# Fitting a minibinder to a DUF222 domain-containing protein

The site on this DUF222 domain-containing protein from a Pseudonocardiales bacterium mixes small and hydrophobic residues with several arginines. A binder must cover a greasy surface while accommodating positive charges that are costly to strip of water.

Target sequence: MIPEGLAEVAPGPELARALAGIELSLLSGYDCVEVLKAQYRQVNHERARLMATMVEAGLCGVGPADDELRRMAVPDEFSADEVRAALVLTRRAADAQFWLAHDLLTRLPAVHAAMDAGVLDEPRSQSGLLSCVRRRPAGCAGGCLRGRPG

Starting binder sequence: GKKRTKKIKELFEELLKEIEKELEELEEDDDDDDDKEELEFVLEMAQIIYEFYFEEKQSEIGKEVAKEVLEFMLEQSDLSPKIQKIMKEIIKLL

Backbone model:
Amino acid sequence: MIPEGLAEVAPGPELARALAGIELSLLSGYDCVEVLKAQYRQVNHERARLMATMVEAGLCGVGPADDELRRMAVPDEFSADEVRAALVLTRRAADAQFWLAHDLLTRLPAVHAAMDAGVLDEPRSQSGLLSCVRRRPAGCAGGCLRGRPG
Amino acid sequence: GKKRTKKIKELFEELLKEIEKELEELEEDDDDDDDKEELEFVLEMAQIIYEFYFEEKQSEIGKEVAKEVLEFMLEQSDLSPKIQKIMKEIIKLL
């Protein structure tokens, strides 16, 4: 049996707690599908939070915790290296994940907010940024998708 | 209402058809591979926000995402006047 109103629980600590209390092997097929949908909302939410964390880590860099002057206003060519080292990714994967996260947060914040609410996943969010990768808007200063070296 | 939602659906379907038509015209030319690729991405993204908007049952989140993405494409992509007009009309109804 699953908690009443599971579909209306917003992603976050409350949804995580509700999901953790469910014994998957005891569910009917109908209830299992309901739990699957709720779990996916939680994953989308956590991915959005991870993206925001990646960007903050890249802007802050490595150093003493009280060095506020190290936080950059825009990423530079080394910002993704914090993500690469922390998550043990290849350079290509770290660059892709960092710059996707940065571009969603700065250019498509409603899309990122939909992910944070659990109702949109990363593959759909990424497609919107691909439509502009080949074009540079006037004023594409800092934060531009193609502004970072591979 | 339901009449507004039906009109939005019709406009999205018209948008998708017009993008597909313009893609076919580009294939006949063969000179502009970059323009073709850009318009293919616009078609894909328009399809995605169309499907997402109706999956979210016209929620406020679905409206904001669709509006933001359409406005983004209008600003960032080189779109024909006909496509721009349809997109602007959808934005008005959202």

Nothing here is measured: every structure and every effect on binding is a model's prediction. The 94-residue minibinder meets the site mainly through helices 2 and 3. Each mutant is compared with the parent, the best design so far. Replacements are always in the binder, and the residues they contact belong to the target.

## E56R and E68R

Is predicted binding up, down or flat after E56R and E68R?

Far down. In the parent, E56 on helix 2 touches V119, while E68 on helix 3 lies against L108, P109 and A110 and hydrogen-bonds to the backbone of A110 and V111. The mutant cannot be placed reliably. Arginine cannot accept those hydrogen bonds and may be repelled by the site, though either replacement could be responsible.

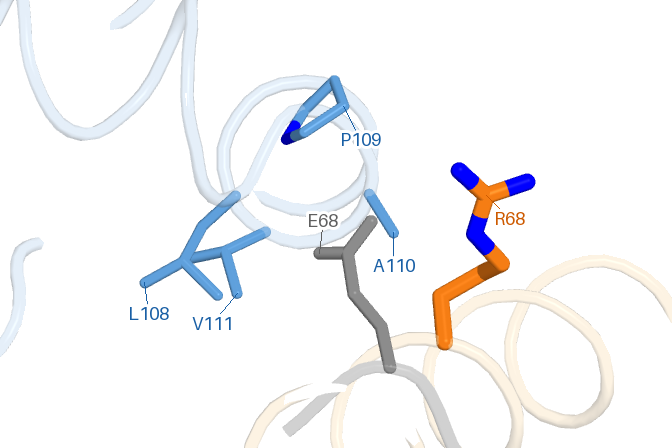
E68R near target L108, P109, A110 and V111, with the old side chain gray, the new one orange and target residues blue. Each close-up shows one of several predicted models, with close polar atoms joined by dashes; some don't hold up in repeat predictions, and the text doesn't count them.

## E37Q and F41D

Do E37Q and F41D strengthen predicted binding?

Yes, and this mutant becomes the parent. On helix 2, Q37 gives up a salt bridge with R134. F41 touches L130, S131 and R134, whereas D41 keeps only S131. Fewer contacts hardly explain a gain, although an acid may suit these polar, positive surroundings better than a ring.

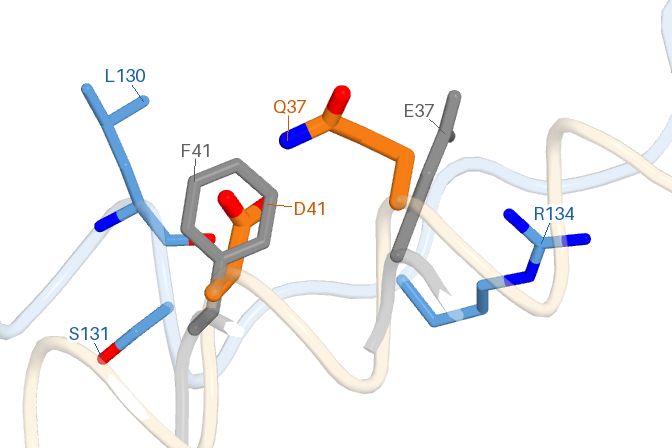
F41D and E37Q with target L130, S131 and R134.

## D35S, M45W and E68I

What is the predicted consequence of D35S, M45W and E68I?

Greatly reduced binding, with no trustworthy pose. The parent's D35 has no steady partner, but M45 rests against G128, where tryptophan may be too bulky. Isoleucine at 68 cannot make glutamate's hydrogen bonds to the target backbone.

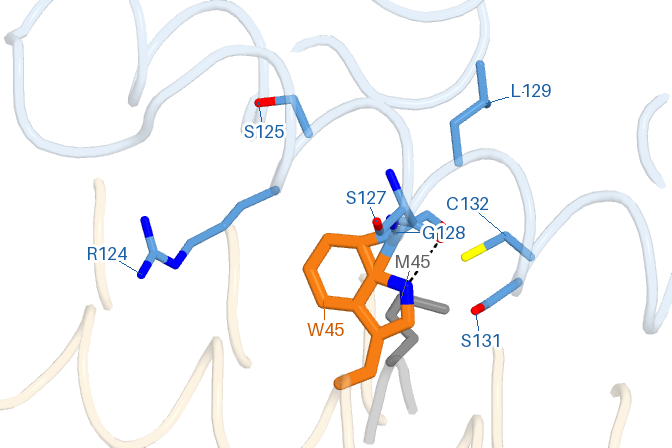
M45W beside target S127, G128, L129 and their neighbors.

## K36I, Q76E and S77F

Do K36I, Q76E and S77F move predicted binding up, down or neither?

Up, and all three are carried forward. Position 36 has no steady contact either way. At the end of helix 3, Q76 hydrogen-bonds to R107, whereas E76 only grazes R136. In the following loop, F77 reaches R136, where serine has no partner. The binder shifts, and its E38 also forms a salt bridge with R136. Engaging this arginine may help, but no single replacement can be credited.

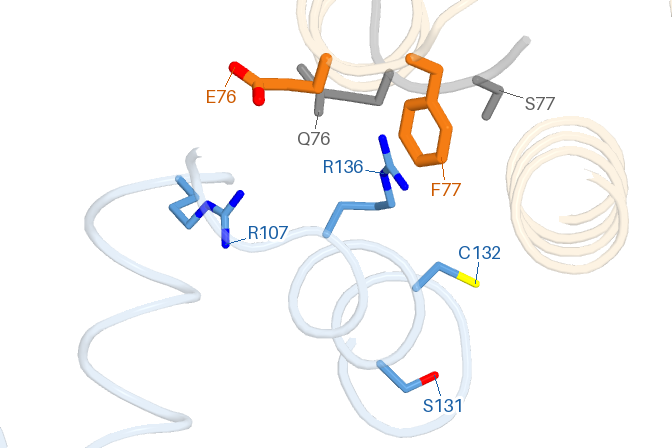
Q76E and S77F with target R107, S131, C132 and R136.

## E38W and F72L

Is binding expected to strengthen with E38W and F72L?

No, it weakens. W38 loses the R136 salt bridge and only brushes C144. On helix 3, L72 trades the ring's contacts with R107 and V133 for L108. The binder shifts and D41 loses its salt bridge with R135; a new one between E76 and R107 apparently cannot compensate.

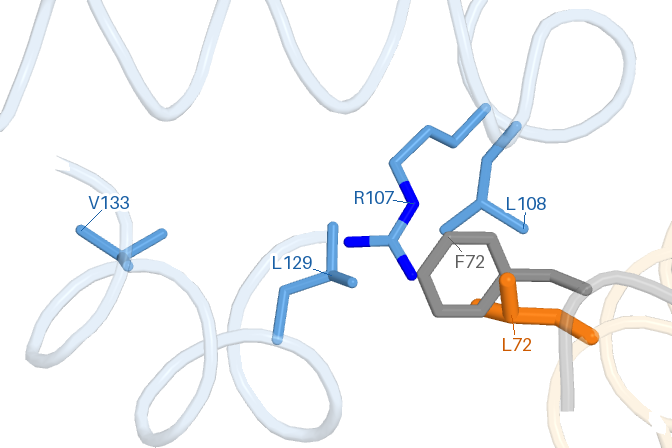
F72L with target R107, L108, L129 and V133.

## V65L and E68D

How would V65L and E68D affect modelled binding?

They reduce it. On helix 3, L65 keeps V111 and adds L120. D68 retains glutamate's neighbors but hydrogen-bonds only to the A110 backbone, losing V111. Since the charge is unchanged, reach may matter at 68, though the larger leucine could also be at fault.

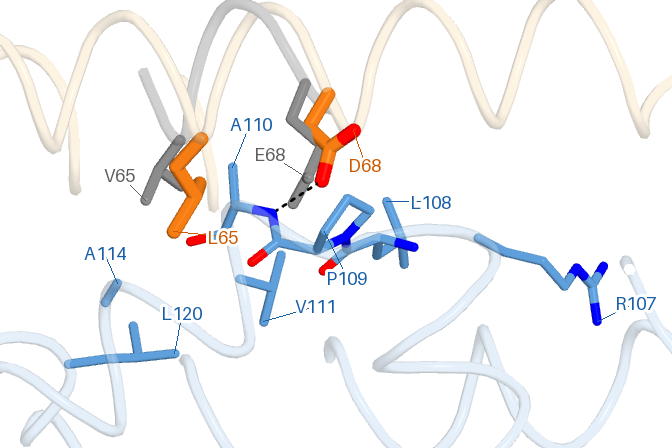
E68D and V65L with target L108, P109, A110, V111 and L120.

## F52L and D78N

Up, down or flat: where does predicted binding go after F52L and D78N?

Up, making this the parent. On helix 2, F52 touches A114, V119 and L120, while L52 touches only V119. Loop position 78 has no steady contact before or after. The binder shifts so that D41 hydrogen-bonds to S131 and M45 regains contact with G128. The smaller leucine may let the helix settle better, though its effect is not isolated.

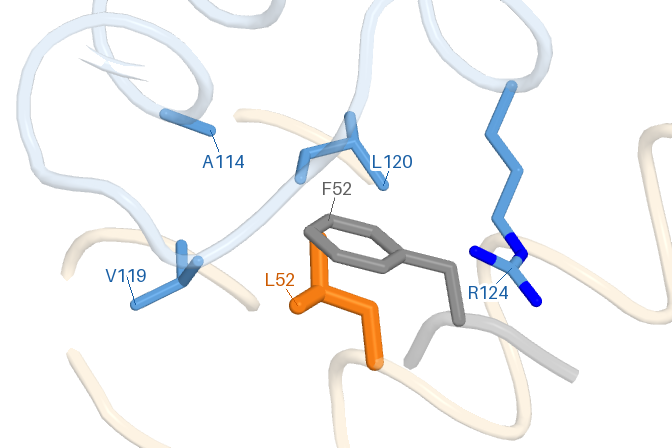
F52L with target A114, V119, L120 and R124.

## E38D, E56Q and F72W

Do E38D, E56Q and F72W tighten predicted binding?

No, it gets weaker. D38 gains salt bridges with R136 and R146, but Q56 only skims V119 and D121. W72 keeps R107 and L108 while exchanging G128, L129 and C132 for V133 and R136. The binder moves and D41 loses S131, suggesting that extra salt bridges do not offset a disturbed fit.

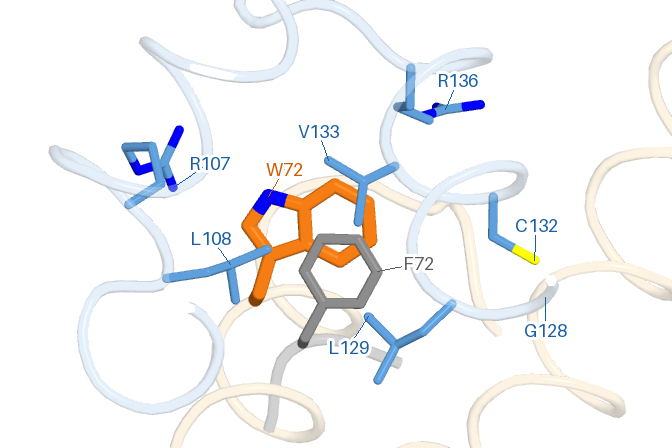
F72W with target R107, L108, G128, L129, C132, V133 and R136.

## D29G, Q37E and I61E

What do D29G, Q37E and I61E mean for computed binding?

A large reduction. Position 29 makes no steady contact either way, though glycine may loosen helix 1. E37 loses glutamine's faint touch on R134. On helix 3, E61 keeps A114 and adds A117 as the pose shifts. Placing a charge against these alanines is a plausible cost.

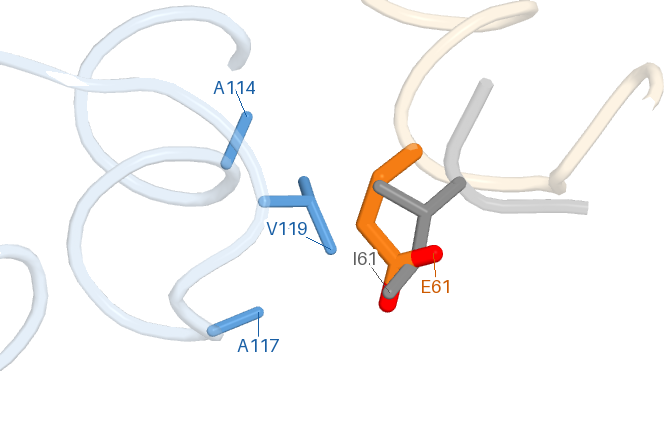
I61E with target A114, A117 and V119.

## E51K and E64A

Is modelled binding higher, lower or level after E51K and E64A?

Lower. Position 51 has no steady partner, and 64 just grazes A110 with either side chain. Contacts do not explain the drop; losing two acids may weaken long-range attraction to the arginines.

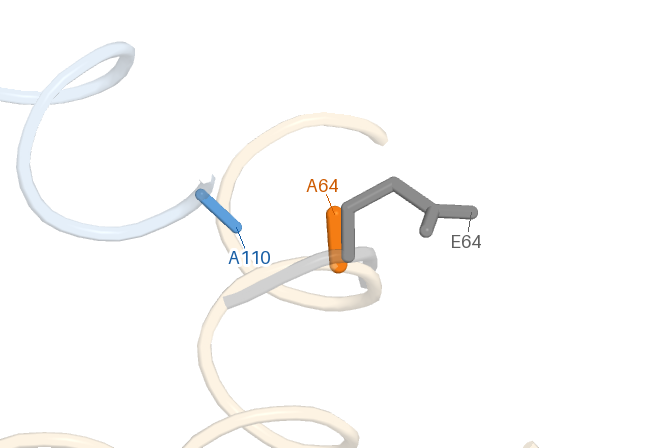
E64A beside target A110.

## E55K and I61M

Do E55K and I61M strengthen predicted binding?

No, it stays about the same, and the parent is kept. Position 55 has no steady contact with either charge. M61 extends from A114 to A117 and V119, so this patch seems to tolerate a longer nonpolar chain, without evident benefit in this pairing.

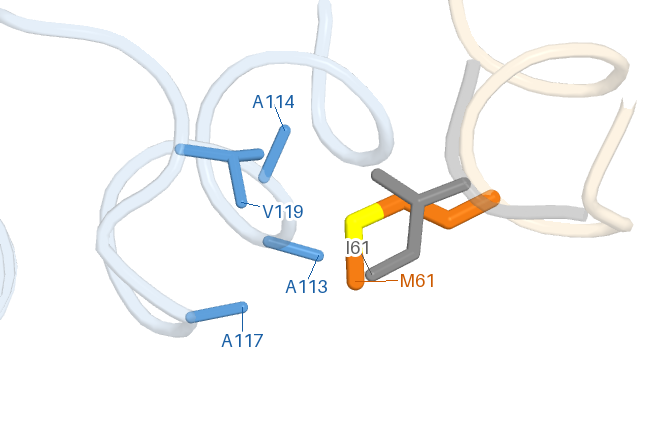
I61M with target A113, A114, A117 and V119.

## M45Y and F72L

What is the expected effect of M45Y and F72L on binding?

It is greatly reduced. Y45 still touches G128, but L72 holds only L108 and C132, losing R107, G128 and L129. Leucine probably underfills the space, and a rigid tyrosine may sit poorly against the glycine.

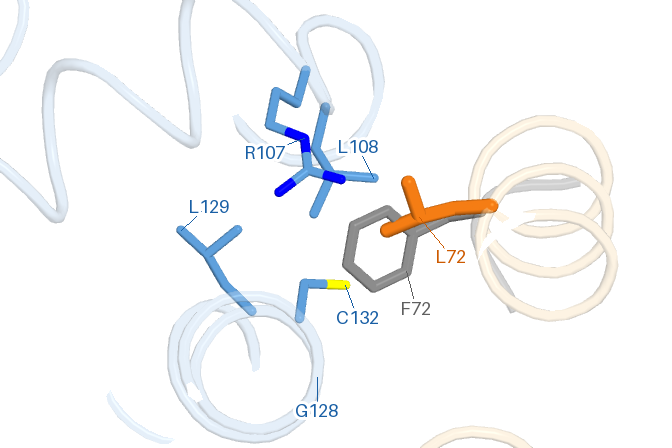
F72L with target R107, L108, G128, L129 and C132.

## D41E and F72V

Does predicted binding rise, fall or hold after D41E and F72V?

It falls sharply. E41 exchanges the S131 hydrogen bond and R134 salt bridge for a bridge with R135. V72 keeps only L108. The binder shifts and F77 loses S131, so two likely anchors are disturbed together.

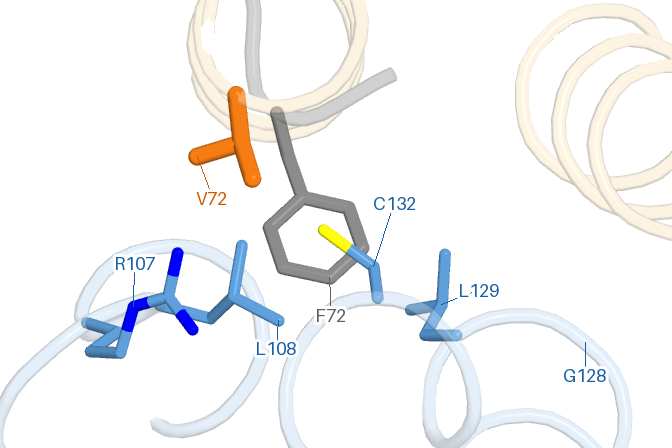
F72V with target R107, L108, G128, L129 and C132.

## L52M and V65Y

Are L52M and V65Y predicted to strengthen binding?

No, they weaken it. M52 touches V119 just as leucine does. Y65 keeps V111 but swaps A110 for L120, and F72 loses G128. As with leucine at 65, extra bulk may disturb how helix 3 sits.

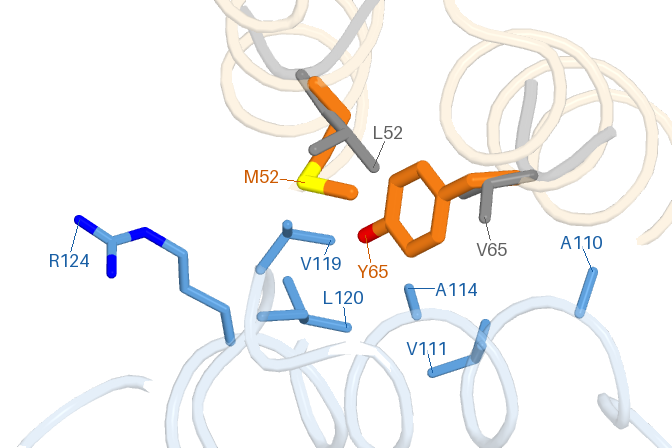
V65Y and L52M with target A110, V111, V119 and L120.

## E56Q, F72L and E75I

What follows for predicted binding from E56Q, F72L and E75I?

A large loss. Q56 keeps V119, but L72 again gives up R107, G128 and L129. Nearby on helix 3, I75 cannot keep glutamate's salt bridge with R146. Both losses plausibly contribute.

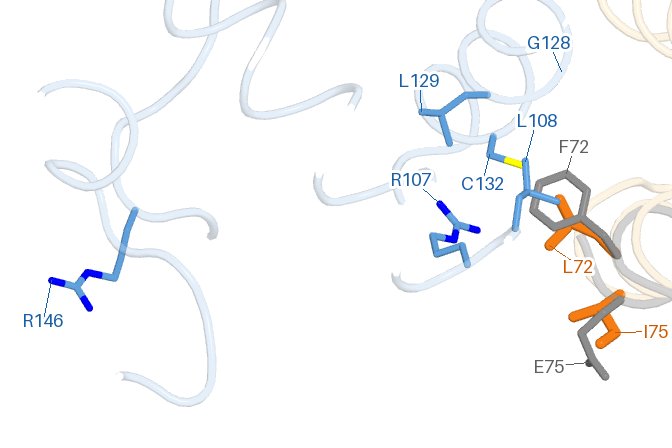
F72L and E75I with target R107, L108, G128, L129, C132 and R146.

## What does this target want from a binder?

The best design carries K36I, E37Q, F41D, F52L, Q76E, S77F and D78N. It is predicted to bind far better than the start, with a confidently modelled interface.

Final binder sequence: GKKRTKKIKELFEELLKEIEKELEELEEDDDDDDDIQELEDVLEMAQIIYELYFEEKQSEIGKEVAKEVLEFMLEEFNLSPKIQKIMKEIIKLL

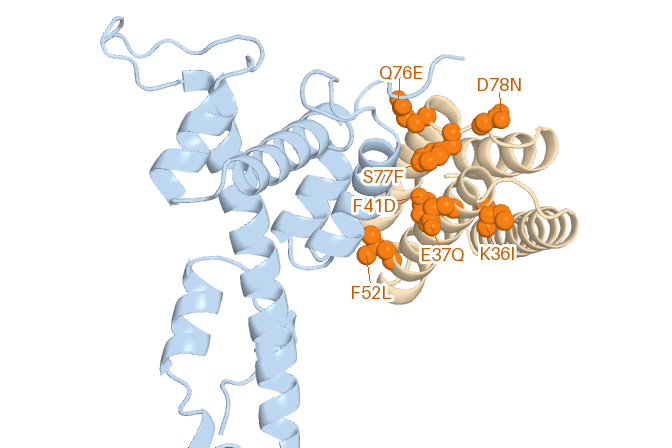
The final complex, with the target pale blue, the binder pale orange and side chains that differ from the start as orange spheres.

Every mutant combines replacements, so preferences at single positions are inferences. The predictions favor phenylalanine at binder position 72, spanning target R107, L108, G128, L129 and C132, and glutamate at 68, reaching the backbone of A110 and V111. Every mutant that alters either fares worse.

They also favor well-placed acids: D41 for S131 and R134, E75 for R146, and E76 for R107. Moderately sized nonpolar side chains cover much of the rest, with M45 on G128, I48 on R124, L52 on V119, I61 on A114 and V65 on A110 and V111. E56 adds a contact with V119, and F77 with S131.

The predictions argue against rings at 45, extra bulk at 65, charge at 61 and trading salt bridges for hydrophobic side chains. Above all, they favor a good fit over simply adding contacts.